A tyrosine on one helix of the alkyl hydroperoxide reductase AhpD, from the FCB group, offered a binder both an aromatic ring to lean against and a hydroxyl for hydrogen bonding. The site around it combined helical surfaces with a loop, and the binder was a 65-residue minibinder. Every structure here was modelled, and every effect on binding was judged by computer from the predicted interface rather than measured.

Target sequence: MCRPFSFVGGRVGIEVLKSTLPDYAKDLRLNLGVLTTSSLDDVAAWGSAYTAALVSGNPDVTAAVLEDAQGSLSDEQLEGCQSAAAIMSMNNVWYKFNDVLTDPEIKGQPAKLRMNIMLSHAGIGLLLFETFSLAASVVNTCGTCVNAHAAQIKKNGGDAQYVVDVGRIASVVKAVADTLGFAEVQEKG

Starting binder, the first working design: NPFAGFPPMDQGYRIIMMHIYLYNRDEAARLQRELANGAEDPAQTRREIAEAIKYRDMALAILRQ

This is the structural model for those sequences.
């Protein structure tokens, strides 16, 4: 039976990512250490990494991050990462679109988009839901969403270092996801 | 600390809450009309009305802060 990408040659999770990254990506290989050395607790750190992986669109990276995140996150918290990734995939696009509009007649139209999960927090609590939503919003580069989520985190028990650590994790995961996509093409060629 | 005391609600967050309020206000009104006009599944329609009112009121409470 074929094993998932996240379990190759006795390695699991992010150790597979480290061993698979090409030598030109040594900085990214070393920067994966932020997943275990940040000031975030394990749920916030791994949930941020998993949410960032989900929106980065590389299934192999998503599977590897999930393998390690399962050691720290409950099933409800893992589903919360999926929920945050899903709604931010819409909201990050919508608010970027809305932000670049300059015609007040167009910008004044109602959103008519359902976003109730921003209030239910996927049942995992405000701080974690906002944390995971911040991670997705960093990857998708939505300035309005990043600032809204960062502000909510700071009101609800996080601080500036918390917010920046989420950003560090999201940035590294996104870069690793793209780089491993490059490496697959090169290996085939 | 130049940031002692948090500022008023972030304007992006306020805009998001306004969108949630308006969506649920309009949805509750639409579903209430559907119920009055003979909804196909009235029990489900009532549950959906209750949900829309819940989130309308939560968003409104936040906007009033």
């Amino acid at each position: 039976m074929c094993r998932p990408f996240s379990f190759v040659g006795g390695r699991v999770g992010i150790e597979v990512l480290k061993s698979t990254l090409p030598d030109y990506a040594k900085d990214l290989r070393l920067n994966l250490g932020v997943l275990t050395t940040s000031s975030l607790d394990d749920v916030a750190a791994w949930g941020s990494a998993y949410t960032a992986a989900l929106v980065s669109g590389n299934p192999d990276v998503t599977a590897a991050v999930l393998e390690d995140a399962q050691g720290s996150l409950s099933d409800e918290q893992l589903e919360g990462c999926q929920s945050a990734a899903a709604i931010m995939s819409m909201n990050n696009v919508w608010y970027k679109f809305n932000d670049v509009l300059t015609d007040p007649e167009i910008k004044g139209q109602p959103a008519k988009l359902r976003m109730n999960i921003m209030l239910s927090h996927a049942g995992i609590g405000l701080l974690l839901f906002e944390t995971f939503s911040l991670a997705a919003s960093v990857v998708n580069t939505c300035g309005t969403c990043v600032n809204a989520h960062a502000a909510q985190i700071k009101k609800n028990g996080g601080d500036a270092q918390y917010v920046v650590d989420v950003g560090r994790i999201a940035s590294v995961v996104k870069a690793v996801a793209d780089t491993l996509g490059f490496a697959e093409v090169q290996e085939k060629g | 600390n130049p940031f002692a005391g948090f500022p008023p609600m972030d304007q992006g967050y306020r805009i998001i809450m306004m969108h949630i309020y308006l969506y649920n206000r309009d949805e509750a009104a639409r579903l209430q009309r559907e119920l009055a006009n003979g909804a196909e599944d009235p029990a489900q329609t009532r549950r959906e009305i209750a949900e829309a009112i819940k989130y309308r009121d939560m968003a409104l409470a936040i906007l009033r802060q």

The first design changed binder Asp10 to Ser and Tyr13 to Trp. The loop aspartate had rested on target Ala151, and the tyrosine, in the binder's first helix, on target Ala148 and Gln152. The pair scored below the working design. Trp13 kept both partners, hydrogen-bonded to Gln152 and reached target Met118, while Ser10 only grazed target Asn147. The added contacts did not explain the loss, and neither substitution could be blamed alone.

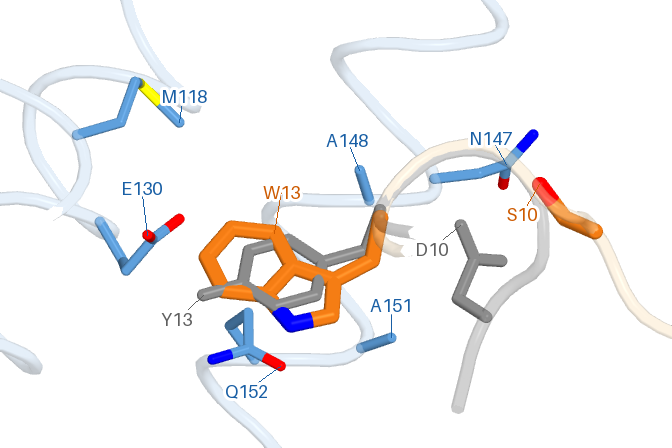
Binder Asp10 to Ser and Tyr13 to Trp near target Ala148, Ala151 and Gln152, with old side chains gray, new ones orange and target residues blue. The close-ups each come from a single predicted structure, whose polar contacts are dashed; the text counts only contacts that most of the models share.

Next came Ile16 to Tyr, at a first-helix position that lay against target Tyr95 and Met118. This design was expected to be a weaker binder. The ring kept those contacts and hydrogen-bonded to target His149, but binder Tyr13 lost target Ala148, suggesting that a rigid aromatic group disturbed the neighboring fit.

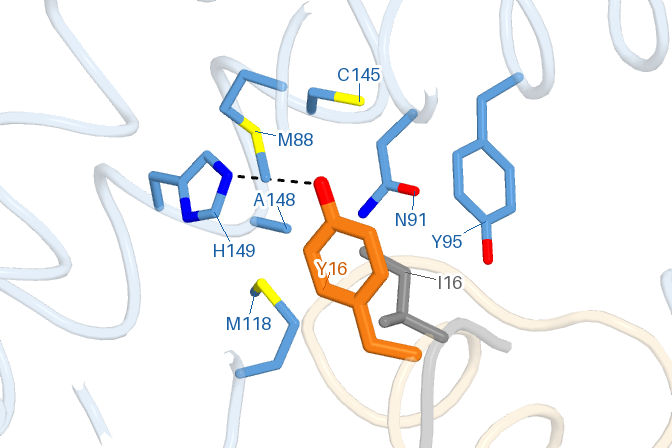
Binder Ile16 to Tyr among target Tyr95, Met118 and His149.

Binder His19, in the same helix, touched target Tyr95 and Ala111 and hydrogen-bonded to the tyrosine. Changing His19 to Arg came out behind in the prediction. Arginine still touched both residues but lost the hydrogen bond, perhaps because its polar end lay too far along the side chain.

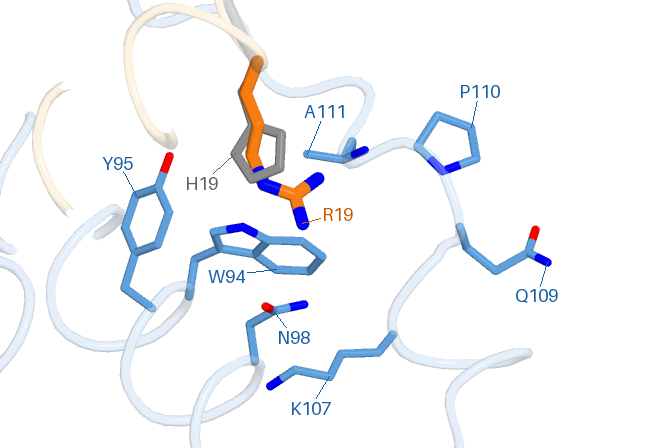
Binder His19 to Arg beside target Tyr95 and Ala111.

Ile16 to Trp again replaced the binder side chain lying against target Tyr95 and Met118. It was expected to hurt. The indole added target Cys145, Ala148 and His149, while binder Asp10 lost target Ala151 and binder Tyr13 lost Ala148. As with tyrosine, a large ring seemed to gain contacts at its neighbors' expense.

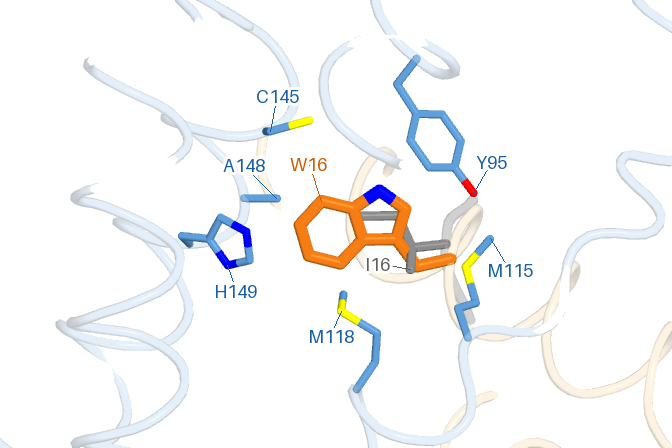
Binder Ile16 to Trp among target Tyr95, Met118, Cys145, Ala148 and His149.

Met9 to Leu altered a binder loop residue that only brushed target Lys155. The design scored level with the working design, which was retained. Leucine settled against target Asn147, and binder Asp10 traded target Ala151 for a salt bridge to Lys155. The loop apparently had several comparable arrangements.

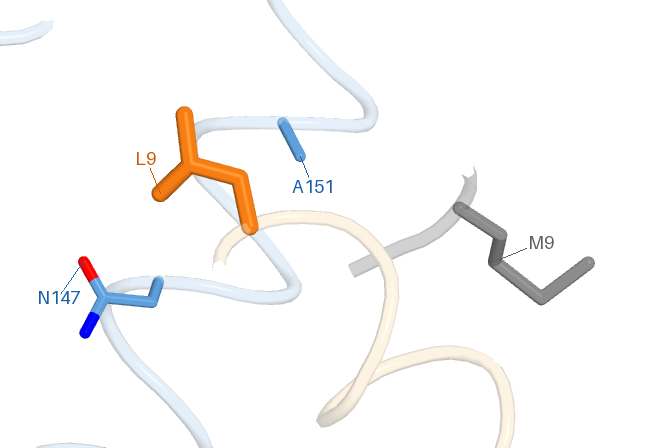
Binder Met9 to Leu near target Asn147 and Ala151, with the old binder superimposed on the new pose.

In the same loop, Asp10 to Gln replaced the residue resting on target Ala151. The prediction hardly moved. Glutamine found no lasting partner, but binder Met9 took up target Ala150 and Ala151, possibly compensating. Elsewhere, target Arg114 lost its salt bridge to binder Glu51 and gained a hydrogen bond from binder Tyr23.

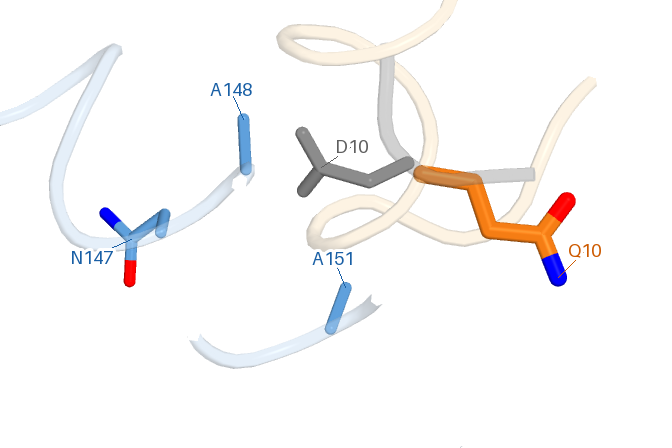
Binder Asp10 to Gln near target Asn147, Ala148 and Ala151.

The following design combined Tyr23 to Ser with Glu51 to Phe. The binder tyrosine had lain along target loop residues Lys112, Leu113 and Arg114, and the glutamate, on the second helix, had paired with Arg114. This design scored far below the working design. Serine scarcely reached the loop and phenylalanine made no stable contact, although binder Glu27 picked up Arg114. Since the Glu51 salt bridge had just proved replaceable, the missing ring was the likelier cause, though the two were not separated.

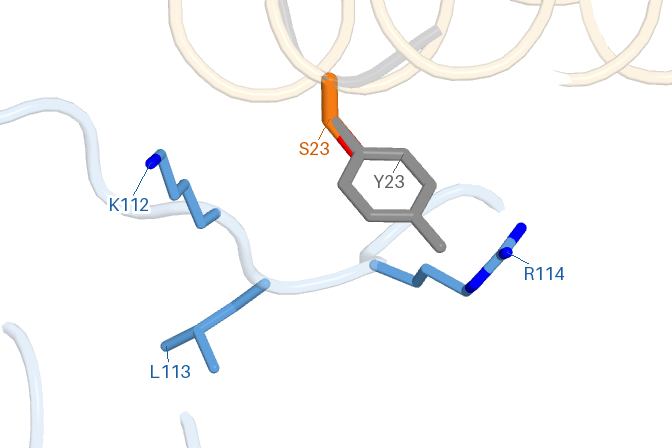
Binder Tyr23 to Ser beside target Lys112, Leu113 and Arg114.

Tyr13 to Lys exchanged the binder ring that covered target Ala148 and Gln152. A weaker binder was predicted. Lysine hydrogen-bonded to Gln152 but no longer covered Ala148, so a polar link was probably a poor replacement for a flat surface.

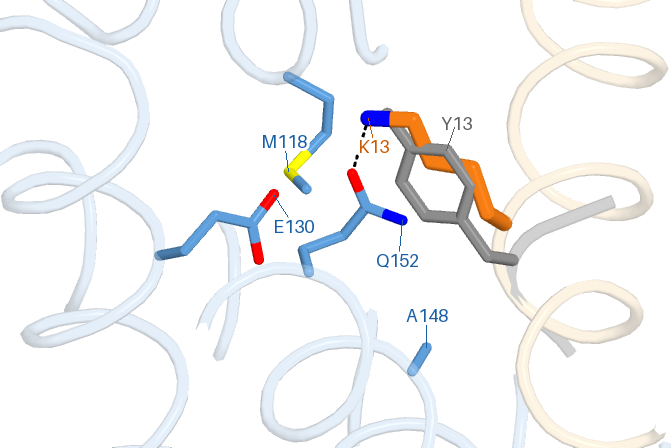
Binder Tyr13 to Lys near target Ala148 and Gln152.

Gly12 to Ala was tried with Tyr23 to Trp, both in the binder's first helix. The glycine had skimmed target Thr144 and Ala148, and the tyrosine had covered target Lys112 through Arg114. The design came out about even and was not adopted. Alanine met target Thr144, Asn147 and Ala148, while tryptophan kept the loop contacts. That loop seemed to accept either ring, unless opposing effects cancelled.

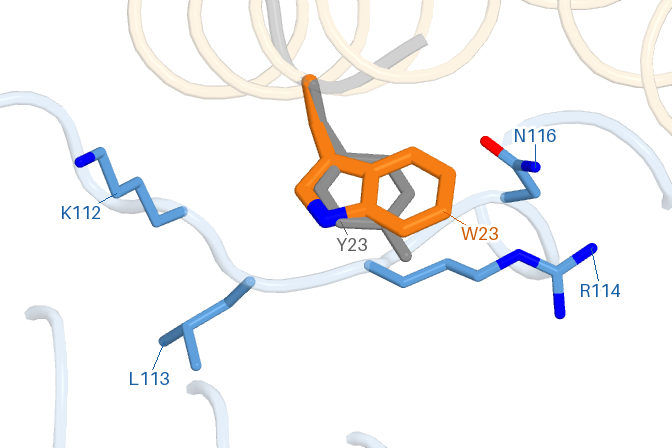
Binder Tyr23 to Trp beside target Lys112, Leu113 and Arg114.

Another design paired Asp10 to Asn with Ile16 to Met, at the binder positions touching target Ala151 and target Tyr95 and Met118, respectively. It scored above the working design and replaced it. Asparagine stayed on Ala151. Methionine kept Tyr95 and, in this model, exchanged Met118 for target Thr144, Cys145 and Ala148. A flexible, unbranched chain plausibly filled space that rigid rings had fitted poorly, but removing the charge at position 10 may also have contributed.

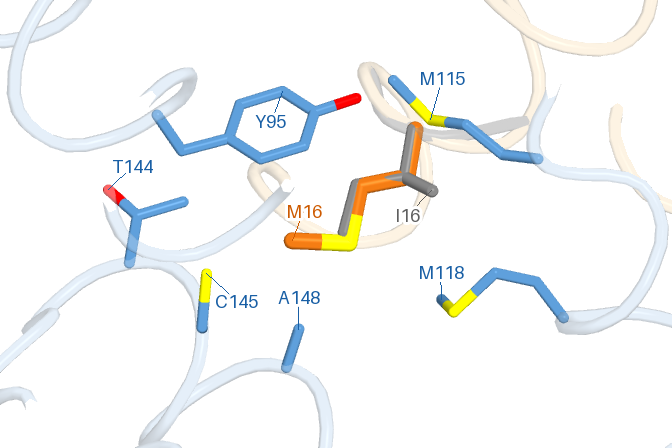
Binder Ile16 to Met among target Tyr95, Met118, Thr144, Cys145 and Ala148.

With both substitutions carried forward, His19 to Asp changed the binder residue that touched target Ala111 and hydrogen-bonded to target Tyr95. It came out ahead in the prediction and became the working design. Aspartate kept the hydrogen bond to Tyr95 and added one to the backbone of Ala111. A short carboxylate can accept hydrogen bonds from both a hydroxyl and a backbone amide, which probably suited this spot better than long, positively charged arginine had.

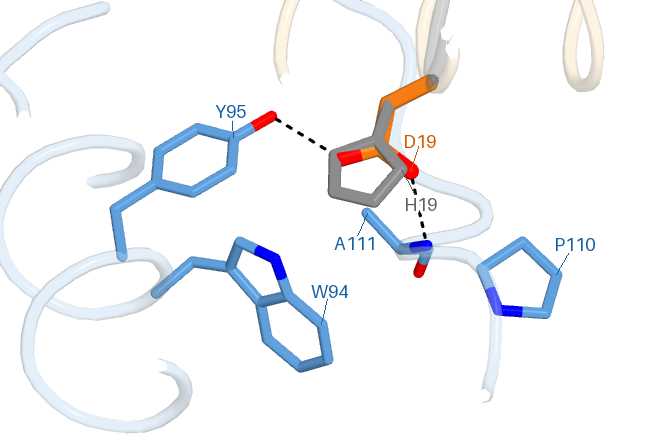
Binder His19 to Asp beside target Tyr95 and Ala111.

Gln32 to Lys involved a first-helix binder residue with no persistent target contact. It was expected neither to help nor to hurt. Lysine also stayed clear of the target, leaving its charge without a partner there.

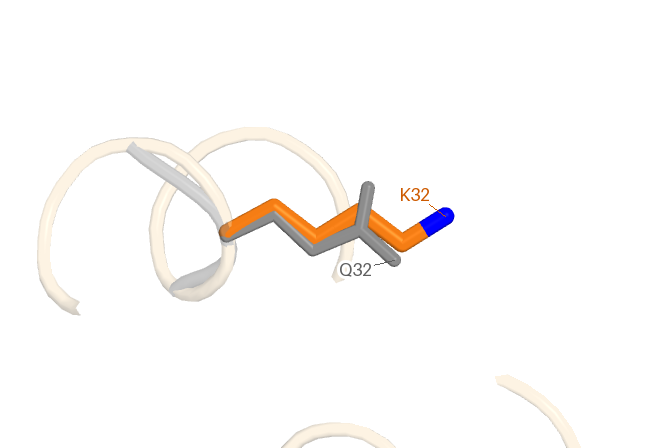
Binder Gln32 to Lys, with no target residue near enough to draw.

Gly5 to Asn and Glu40 to Lys together changed binder loop residues lying off the interface. The design scored much like the working design. Neither new side chain engaged the target, which probably explained why even a charge reversal mattered little.

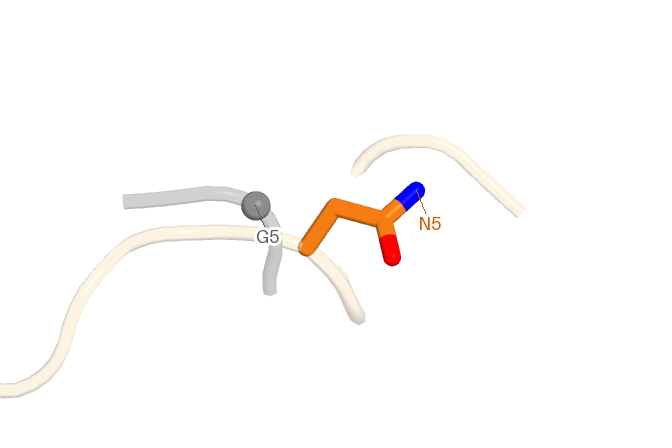
Binder Gly5 to Asn, with no target residue within drawing range.

Gly5 to Asn was then made alone, replacing the same noncontacting binder glycine. Predicted binding was essentially unchanged. Asparagine again found no target partner, so the preceding pair was unlikely to have hidden opposing effects.

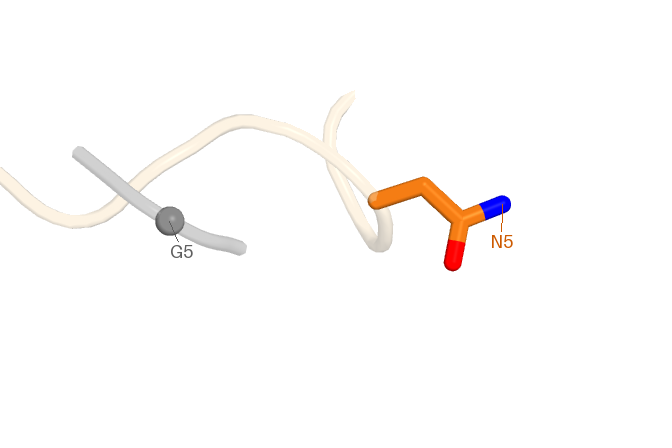
Binder Gly5 to Asn, with the old binder overlaid on the new pose and no target residue close enough to show.

Asn1 to Gly was combined with Glu40 to Lys, and neither original binder loop residue had held on to the target. The prediction was again a near tie. Both replacements remained off the interface, apparently with little influence on it.

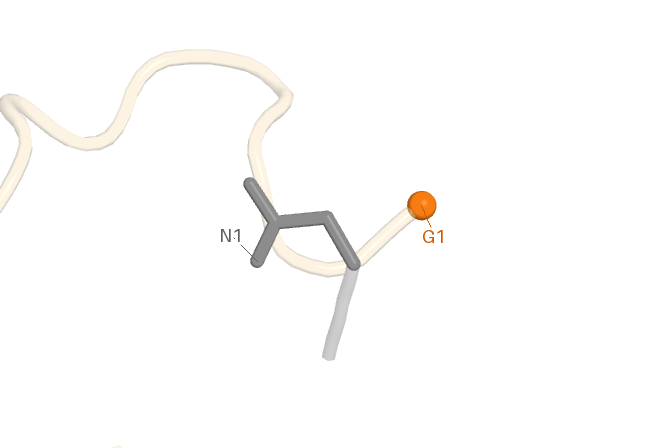
Binder Asn1 to Gly, with the old binder superimposed on the new pose and no target residue nearby.

Ile62 to Val shortened a second-helix binder residue at the fringe of target Leu119. It scored on a par with the working design and was not kept. Valine was equally marginal, and binder Ile20 lost its contact with Leu119, suggesting that neither contact was decisive.

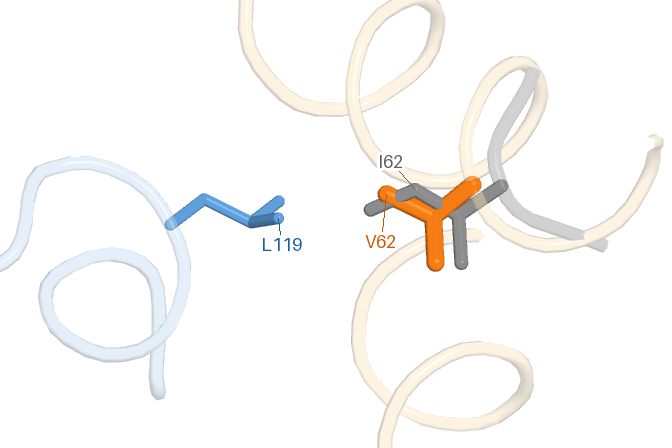
Binder Ile62 to Val near target Leu119.

The best design overall carried Asp10 to Asn, Ile16 to Met and His19 to Asp. It was expected to be a stronger binder than the start, and its interface was predicted with confidence.

Final sequence: NPFAGFPPMNQGYRIMMMDIYLYNRDEAARLQRELANGAEDPAQTRREIAEAIKYRDMALAILRQ

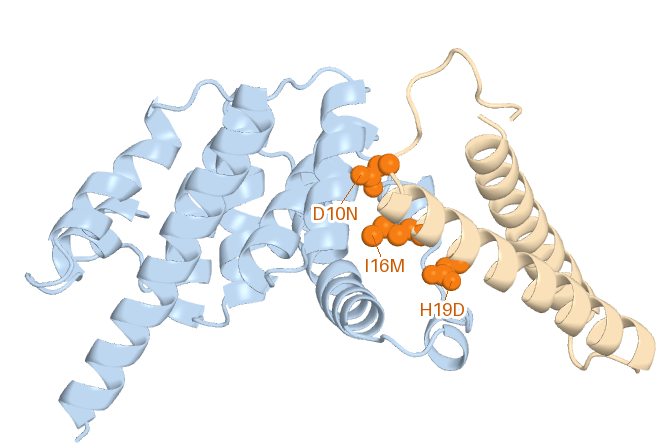
The final complex, with the target pale blue, the binder pale orange and side chains differing from the start as orange spheres.

The predictions favored an interface carried mainly by the binder's first helix. Position 16 suited flexible, hydrophobic methionine, introduced alongside Asn10 and touching target Tyr95, Met118, Thr144, Cys145 and Ala148 in the final model. Position 19 suited a short acceptor bridging target Tyr95 and the Ala111 backbone. Tyrosine was preferred at 13, over target Ala148 and Gln152, and an aromatic ring at 23, along target Lys112 through Arg114.

Binder Met17, Ile20, Tyr55 and Met58 covered the hydrophobic patch around target Leu119, and binder Asn24 hydrogen-bonded to target Asn116, though none was varied. The predictions argued against large rings at 16, arginine at 19, lysine at 13, and giving up the ring at 23 together with the acid at 51. They were largely indifferent to the substitutions tried away from the interface.